User: How can a nanobody grip a surface where charged and polar side chains surround small hydrophobic patches, spread over helices and a loop? My target is small ribosomal subunit protein uS15 from Rickettsia africae.

Target: MSITTERKQQLIKEYAITENDTGSSAVQCAILTERINNLTEHFKSNHKDHTSRRGLLILVGRRRRLLNYIKKNNVSKYLDLISKLGIRKIK

Starting nanobody: QVQLVESGGGLVQAGGSLRLSCAASGSSLSPDVAGWYRQAPGKQRELVATINSEGSTNYADSVKGRFTISRDNAKNTVYLQMNSLKPEDTAVYYCRHTYYEGDIQTVYWGQGTQVTVSS

Predicted complex (target, then binder):
Amino acid sequence: MSITTERKQQLIKEYAITENDTGSSAVQCAILTERINNLTEHFKSNHKDHTSRRGLLILVGRRRRLLNYIKKNNVSKYLDLISKLGIRKIK
Amino acid sequence: QVQLVESGGGLVQAGGSLRLSCAASGSSLSPDVAGWYRQAPGKQRELVATINSEGSTNYADSVKGRFTISRDNAKNTVYLQMNSLKPEDTAVYYCRHTYYEGDIQTVYWGQGTQVTVSS
Repeated sequence: MSITTERKQQLIKEYAITENDTGSSAVQCAILTERINNLTEHFKSNHKDHTSRRGLLILVGRRRRLLNYIKKNNVSKYLDLISKLGIRKIK
Repeated sequence: QVQLVESGGGLVQAGGSLRLSCAASGSSLSPDVAGWYRQAPGKQRELVATINSEGSTNYADSVKGRFTISRDNAKNTVYLQMNSLKPEDTAVYYCRHTYYEGDIQTVYWGQGTQVTVSS
């Protein structure tokens, strides 16, 4: 599921405050999280949609890699980000 | 299967307080992330507050300083203390629990509880 241009700009404003490479990664994580949540809801009513299931898994993997990058560079920023996004810590 | 039941909504005067509760049944597991969302007439559902399994919280800017999310894992219940209520807070409030198995989330929603703030 896509997100609106307005929603994307809102996420950029909220998450790009730090103005560095990790800030850009945080914006990407926020966008991915919105898309993951949208697909999770879609899946409840369309559980046989294998294309959407594959898309969800791709987005989850992409977000995990970005979160790992942020975690390696700044653990404090990583913890703040996952709290803001409402997601569980990476193992 | 997890069921979420919200309670504590109602009609309140502006400046008043309400405490919402979200009791989970059907599982002894506490959610990895719990949250409150709200939807006003004609608007999209929006995030109000979240709390993770370690107690870290996050709030929408519009409620920061006025609302407090908390959880009681022994009772498998999540709370939203709402102070200094404004007419703009009028909405149906939904609780959301997220459980993870690996990186894959399973999400449950409550049926919602109406909060109406009169001026």

Reply: It has to cover those patches while giving buried polar groups a partner. The structures and outcomes here are computed, so they are plausible predictions that no measurement has confirmed. Numbering is sequential along each chain, and all mutations are in the binder.

User: What does Q105V do in CDR3?

Reply: It is strongly disfavored by the calculation. Glutamine hydrogen-bonds to target helix residues N37 and T40 and rests against T40. With valine, no reliable binding arrangement emerges, perhaps because its short, nonpolar side chain cannot replace those bonds.

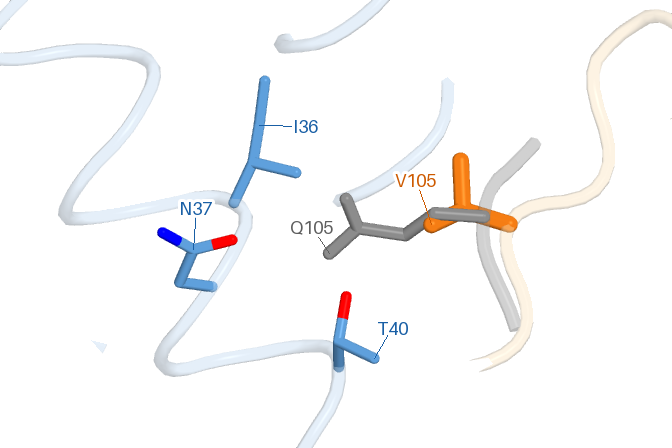
Q105V beside target I36, N37 and T40, with the old side chain gray, the new one orange and the target blue. Each close-up shows one of several predicted models, with close polar atoms joined by dashes; the text counts only contacts that most of the models share.

User: And Y100D, in the same loop?

Reply: The calculation strongly disfavors it. Tyrosine lies against target R88, and the mutant has no dependable placement. Aspartate could pair with arginine, but charge apparently cannot substitute for tyrosine's fit.

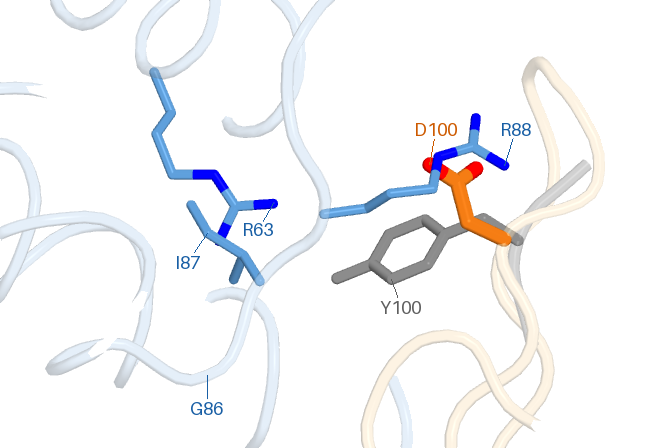
Y100D near target R63 and R88.

User: What about E54Q/Y100D/Q105I?

Reply: This design is heavily disfavored, with no credible docking. It removes the charge behind the salt bridge from E54 in CDR2 to target K89, along with the ring at 100 and the amide at 105. Y100D alone may be enough to explain that.

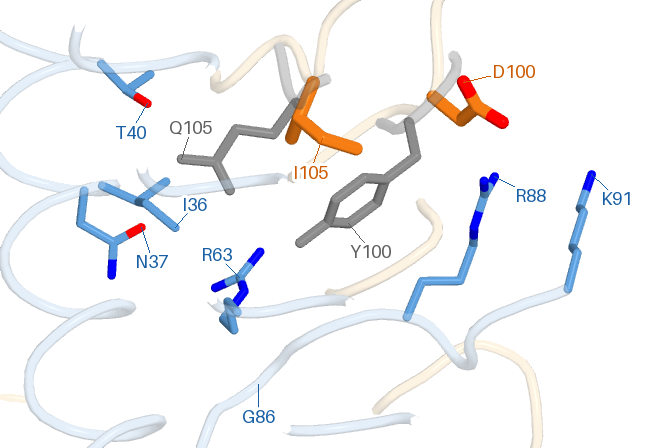
Q105I and Y100D near target N37, T40 and R88.

User: How does V33I/N58L/Q105N fare?

Reply: It is favored by the calculation and becomes the running best. In CDR1, the larger I33 keeps valine's contact with target G86 and I87. In CDR2, L58 lies against target D80 and S83, where asparagine touched S83 and K84. The shorter N105 still hydrogen-bonds to target N37 but exchanges target T40 for R63.

Elsewhere, binder Q44 meets target Q10, binder L47 meets target K84, and binder T98 bonds to the backbone of target G86. Binder D32 stops packing against target R88, binder R96 loses its bond to target N37, and binder D103 eases off target V60. Added hydrophobic surface may help, but this comparison cannot single out a mutation.

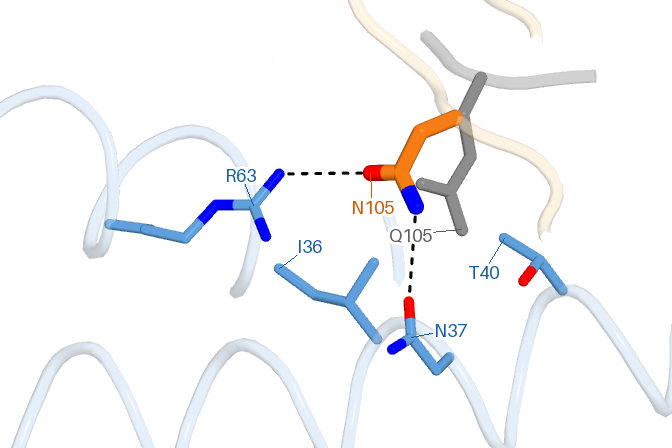
Q105N among target I36, N37, T40 and R63.

User: Building on that, what about Y100F/G102W/I104K?

Reply: The calculation disfavors it by a wide margin, and the complex becomes uncertain. In the running best, Y100 bonds to the backbone of target R88, G102 bonds to that residue through its own backbone, and I104 touches target L56 and L57. Losing a hydroxyl, crowding a glycine position or putting charge beside leucines could each hurt.

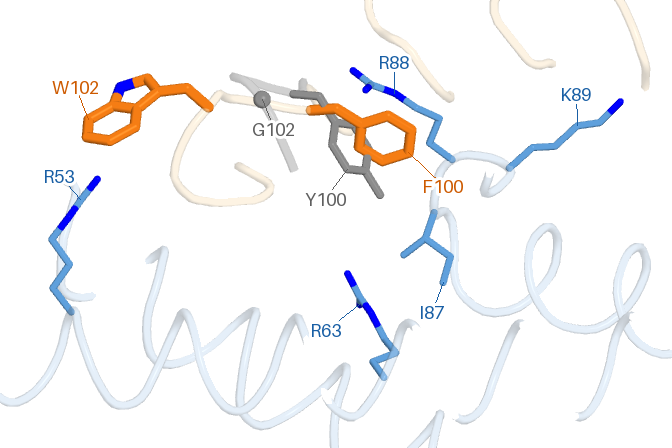
G102W and Y100F near target R88 and K89.

User: R96N on its own?

Reply: It is strongly disfavored, leaving no clear binding mode. R96 now hydrogen-bonds to the backbone of target L85, which the much shorter asparagine probably cannot reach.

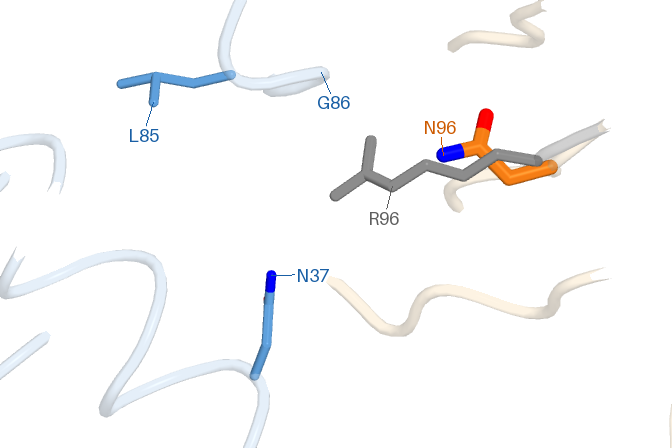
R96N near target N37, L85 and G86.

User: What happens with T98Y/Y100W/D103K?

Reply: The calculation heavily disfavors it and cannot place the binder reliably. Bulkier rings may disrupt the bonds from T98 and Y100 to the target backbone at G86 and R88. D103 only grazes target V60 and R64, though lysine there might be repelled by the arginine.

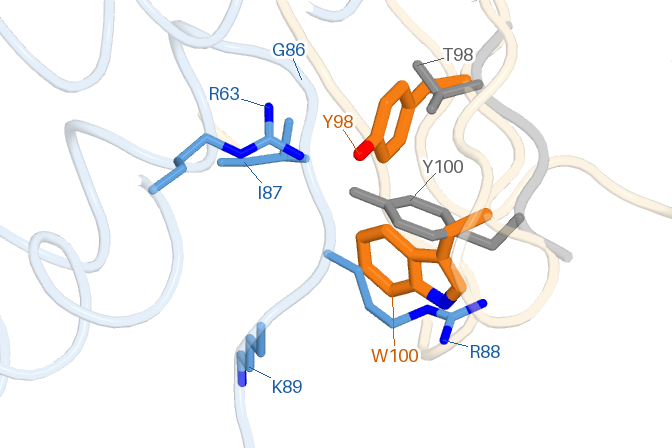
Y100W and T98Y along target G86, I87 and R88.

User: And E54S/L58I/T106D?

Reply: These are strongly disfavored together, with no trustworthy complex. Serine cannot keep the salt bridge to target K89, isoleucine branches differently beside target D80 and S83, and aspartate replaces a threonine resting on target K44. Their separate costs are unknown.

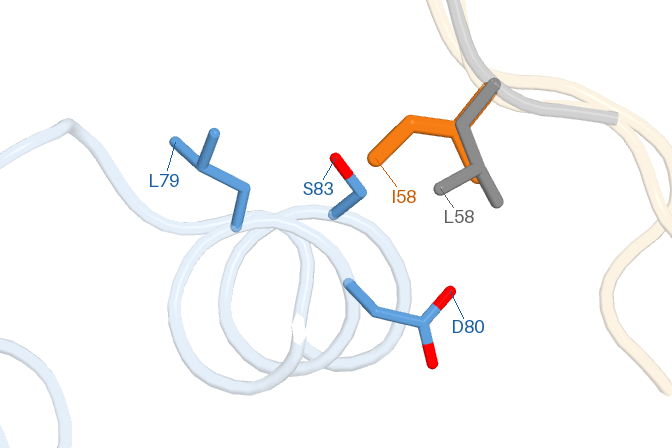
L58I beside target L79, D80 and S83.

User: What about L58R/I104R/T106N?

Reply: This design is sharply disfavored, and its docking is unresolved. The original residues all provide packing: L58 against target D80 and S83, I104 against target L56 and L57, and T106 against target K44. Long, charged arginines may fit poorly, especially on an already basic target.

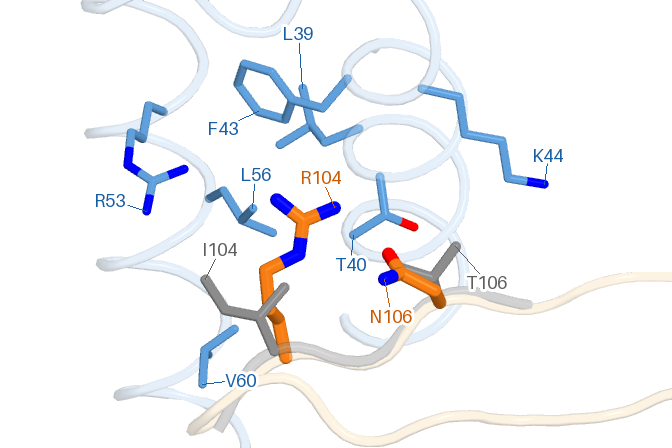
I104R and T106N near target K44, R53 and L56.

User: How about Y100I/D103G/Y108E?

Reply: The calculation strongly disfavors it, finding no convincing fit. It removes the tyrosines that lie against target R88 and K44, while glycine at the lightly engaged position 103 may loosen CDR3.

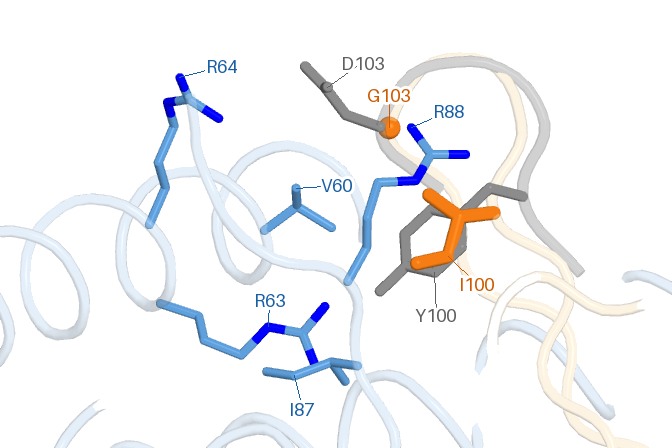
Y100I and D103G near target V60, R64 and R88.

User: What does T98L do?

Reply: It is disfavored by a large margin, with no assured placement. Leucine is bulkier and lacks threonine's hydroxyl, so it probably forfeits the hydrogen bond to the backbone of target G86.

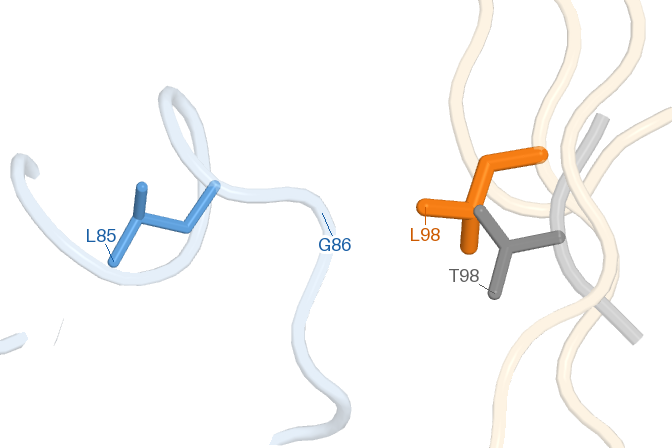
T98L beside target L85 and G86.

User: And R96E/T98V/N105D?

Reply: The calculation heavily disfavors the combination, leaving the binding geometry in doubt. R96 and T98 bond to the target backbone at L85 and G86, and N105 to target N37 and R63. Each mutation removes a hydrogen-bond donor, which may matter even where shape is nearly preserved.

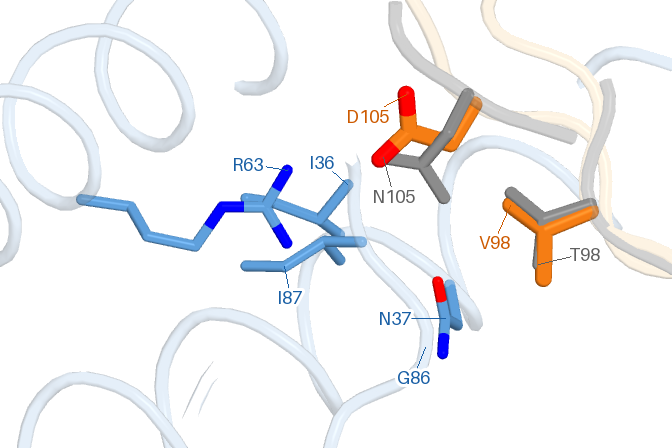
N105D and T98V near target N37, R63 and G86.

User: How does Y100D behave in the current running best?

Reply: It is strongly disfavored here too, again without reliable docking. Aspartate seems unable to reproduce tyrosine's packing against target R88 or its bond to that residue's backbone.

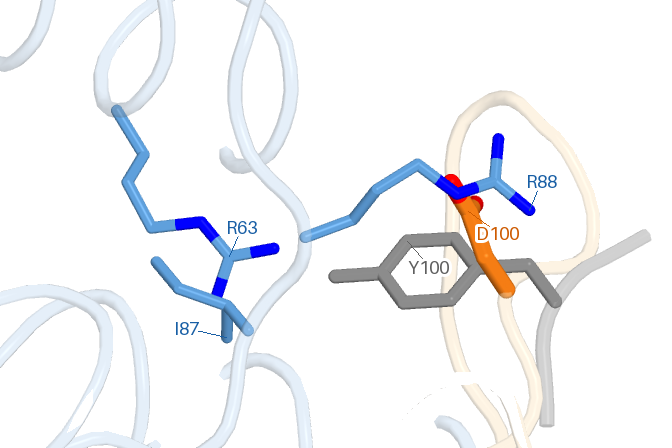
Y100D near target R63, I87 and R88.

User: What about V107A?

Reply: The calculation disfavors it, though less severely. The hydrogen bond to target K44 survives, since it uses the binder's backbone. Neighboring binder T106 loses its contact with that lysine, however, suggesting that valine helps position this stretch of CDR3.

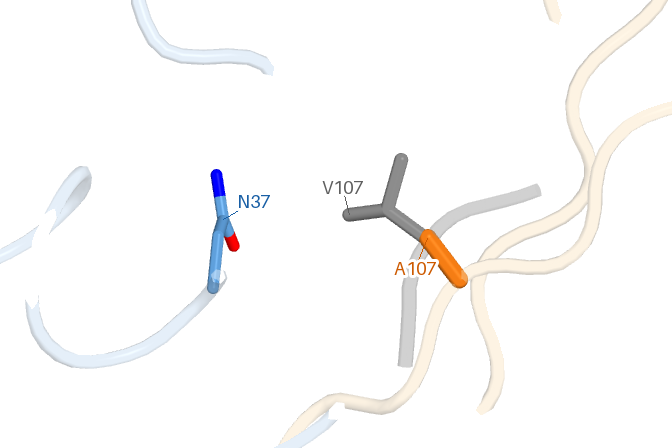
V107A near target N37.

User: And E54I?

Reply: It is strongly disfavored, with no dependable complex. Isoleucine cannot form glutamate's salt bridge to target K89, which suggests that this charge pair matters.

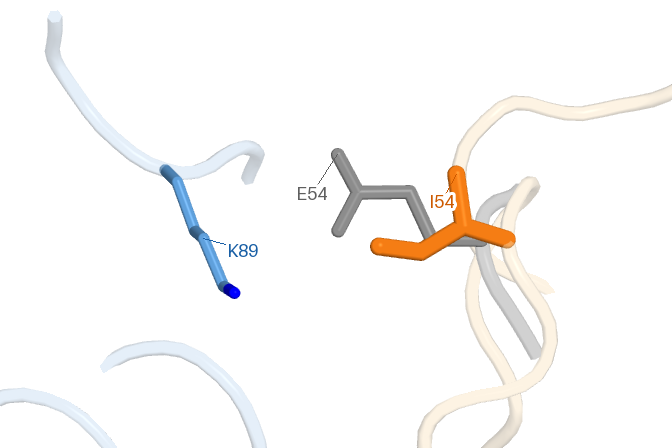
E54I beside target K89.

User: What does N105Q do?

Reply: The calculation favors it, making it the running best. The restored glutamine keeps asparagine's hydrogen bonds to target N37 and R63, and adds packing against target I36 and a bond from its own backbone to target T40. The extra methylene probably lets the amide reach its partners while settling against the helix.

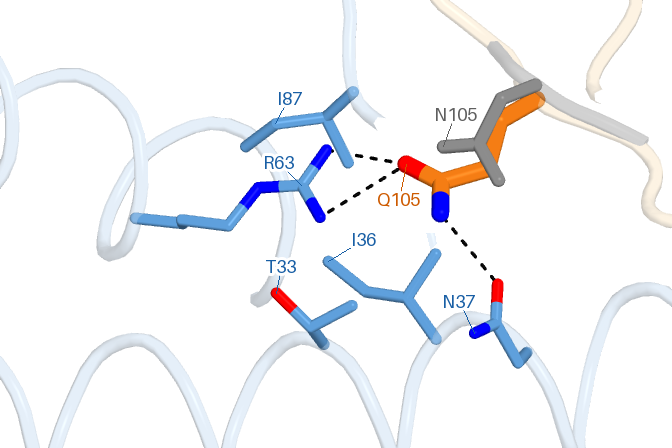
N105Q among target I36, N37 and R63.

User: And Y100F on that design?

Reply: It is strongly disfavored by the calculation, and the binder's placement becomes uncertain. Phenylalanine retains the ring that lies against target R88 and lacks only the hydroxyl. That points to the hydrogen bond with the target backbone as an important part of tyrosine's role.

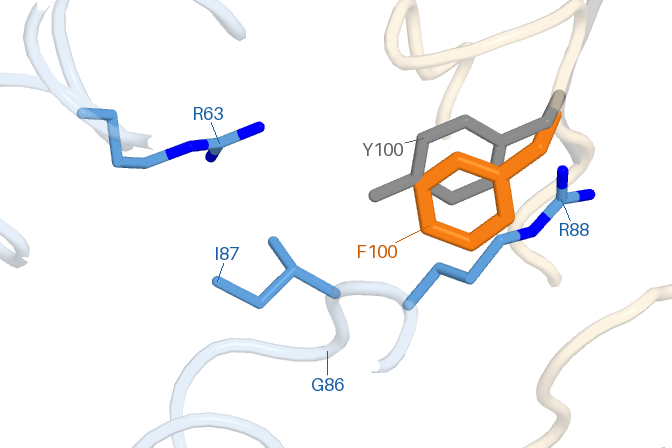
Y100F near target G86, I87 and R88.

User: Which design is best overall?

Reply: The starting nanobody carrying V33I/N58L: QVQLVESGGGLVQAGGSLRLSCAASGSSLSPDIAGWYRQAPGKQRELVATINSEGSTLYADSVKGRFTISRDNAKNTVYLQMNSLKPEDTAVYYCRHTYYEGDIQTVYWGQGTQVTVSS

The calculation strongly favors it over the start, with moderate confidence in the predicted interface. Because position 105 is glutamine again, the gain belongs to V33I and N58L together, although their shares are unknown.

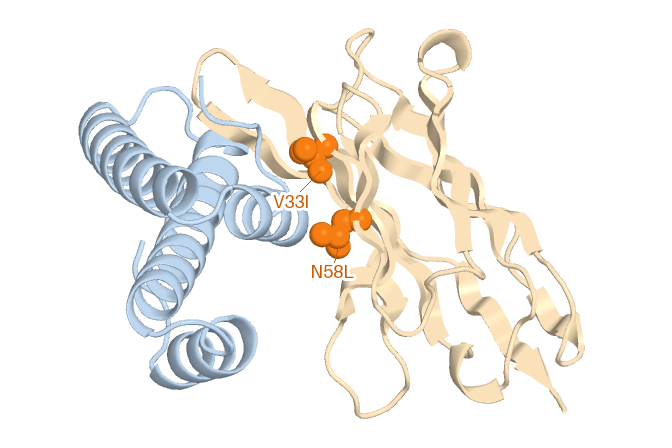
The whole complex, with the target pale blue, the binder pale orange and the side chains of binder I33 and L58 as orange spheres.

User: So what does this target want from a binder?

Reply: Along the target loop from G86 to K89, the predictions favor hydroxyls that reach its backbone, from binder T98 and Y100, and an acid at binder 54 facing the lysine. In the model, binder D32 and G102 also engage target R88, and binder I33 covers target G86 and I87.

On the helices, they favor a long amide at binder 105 for target N37 and R63, and retaining binder R96 and V107. The best design also sets binder L58 against target D80 and S83, I104 against target L56 and L57, and T106 and Y108 against target K44, though none of these is varied alone.

The predictions argue against removing hydrogen-bonding groups, even by conservative substitutions. Designs adding bulky rings or positive charge to CDR3 are also disfavored, but that evidence comes only from combined mutations.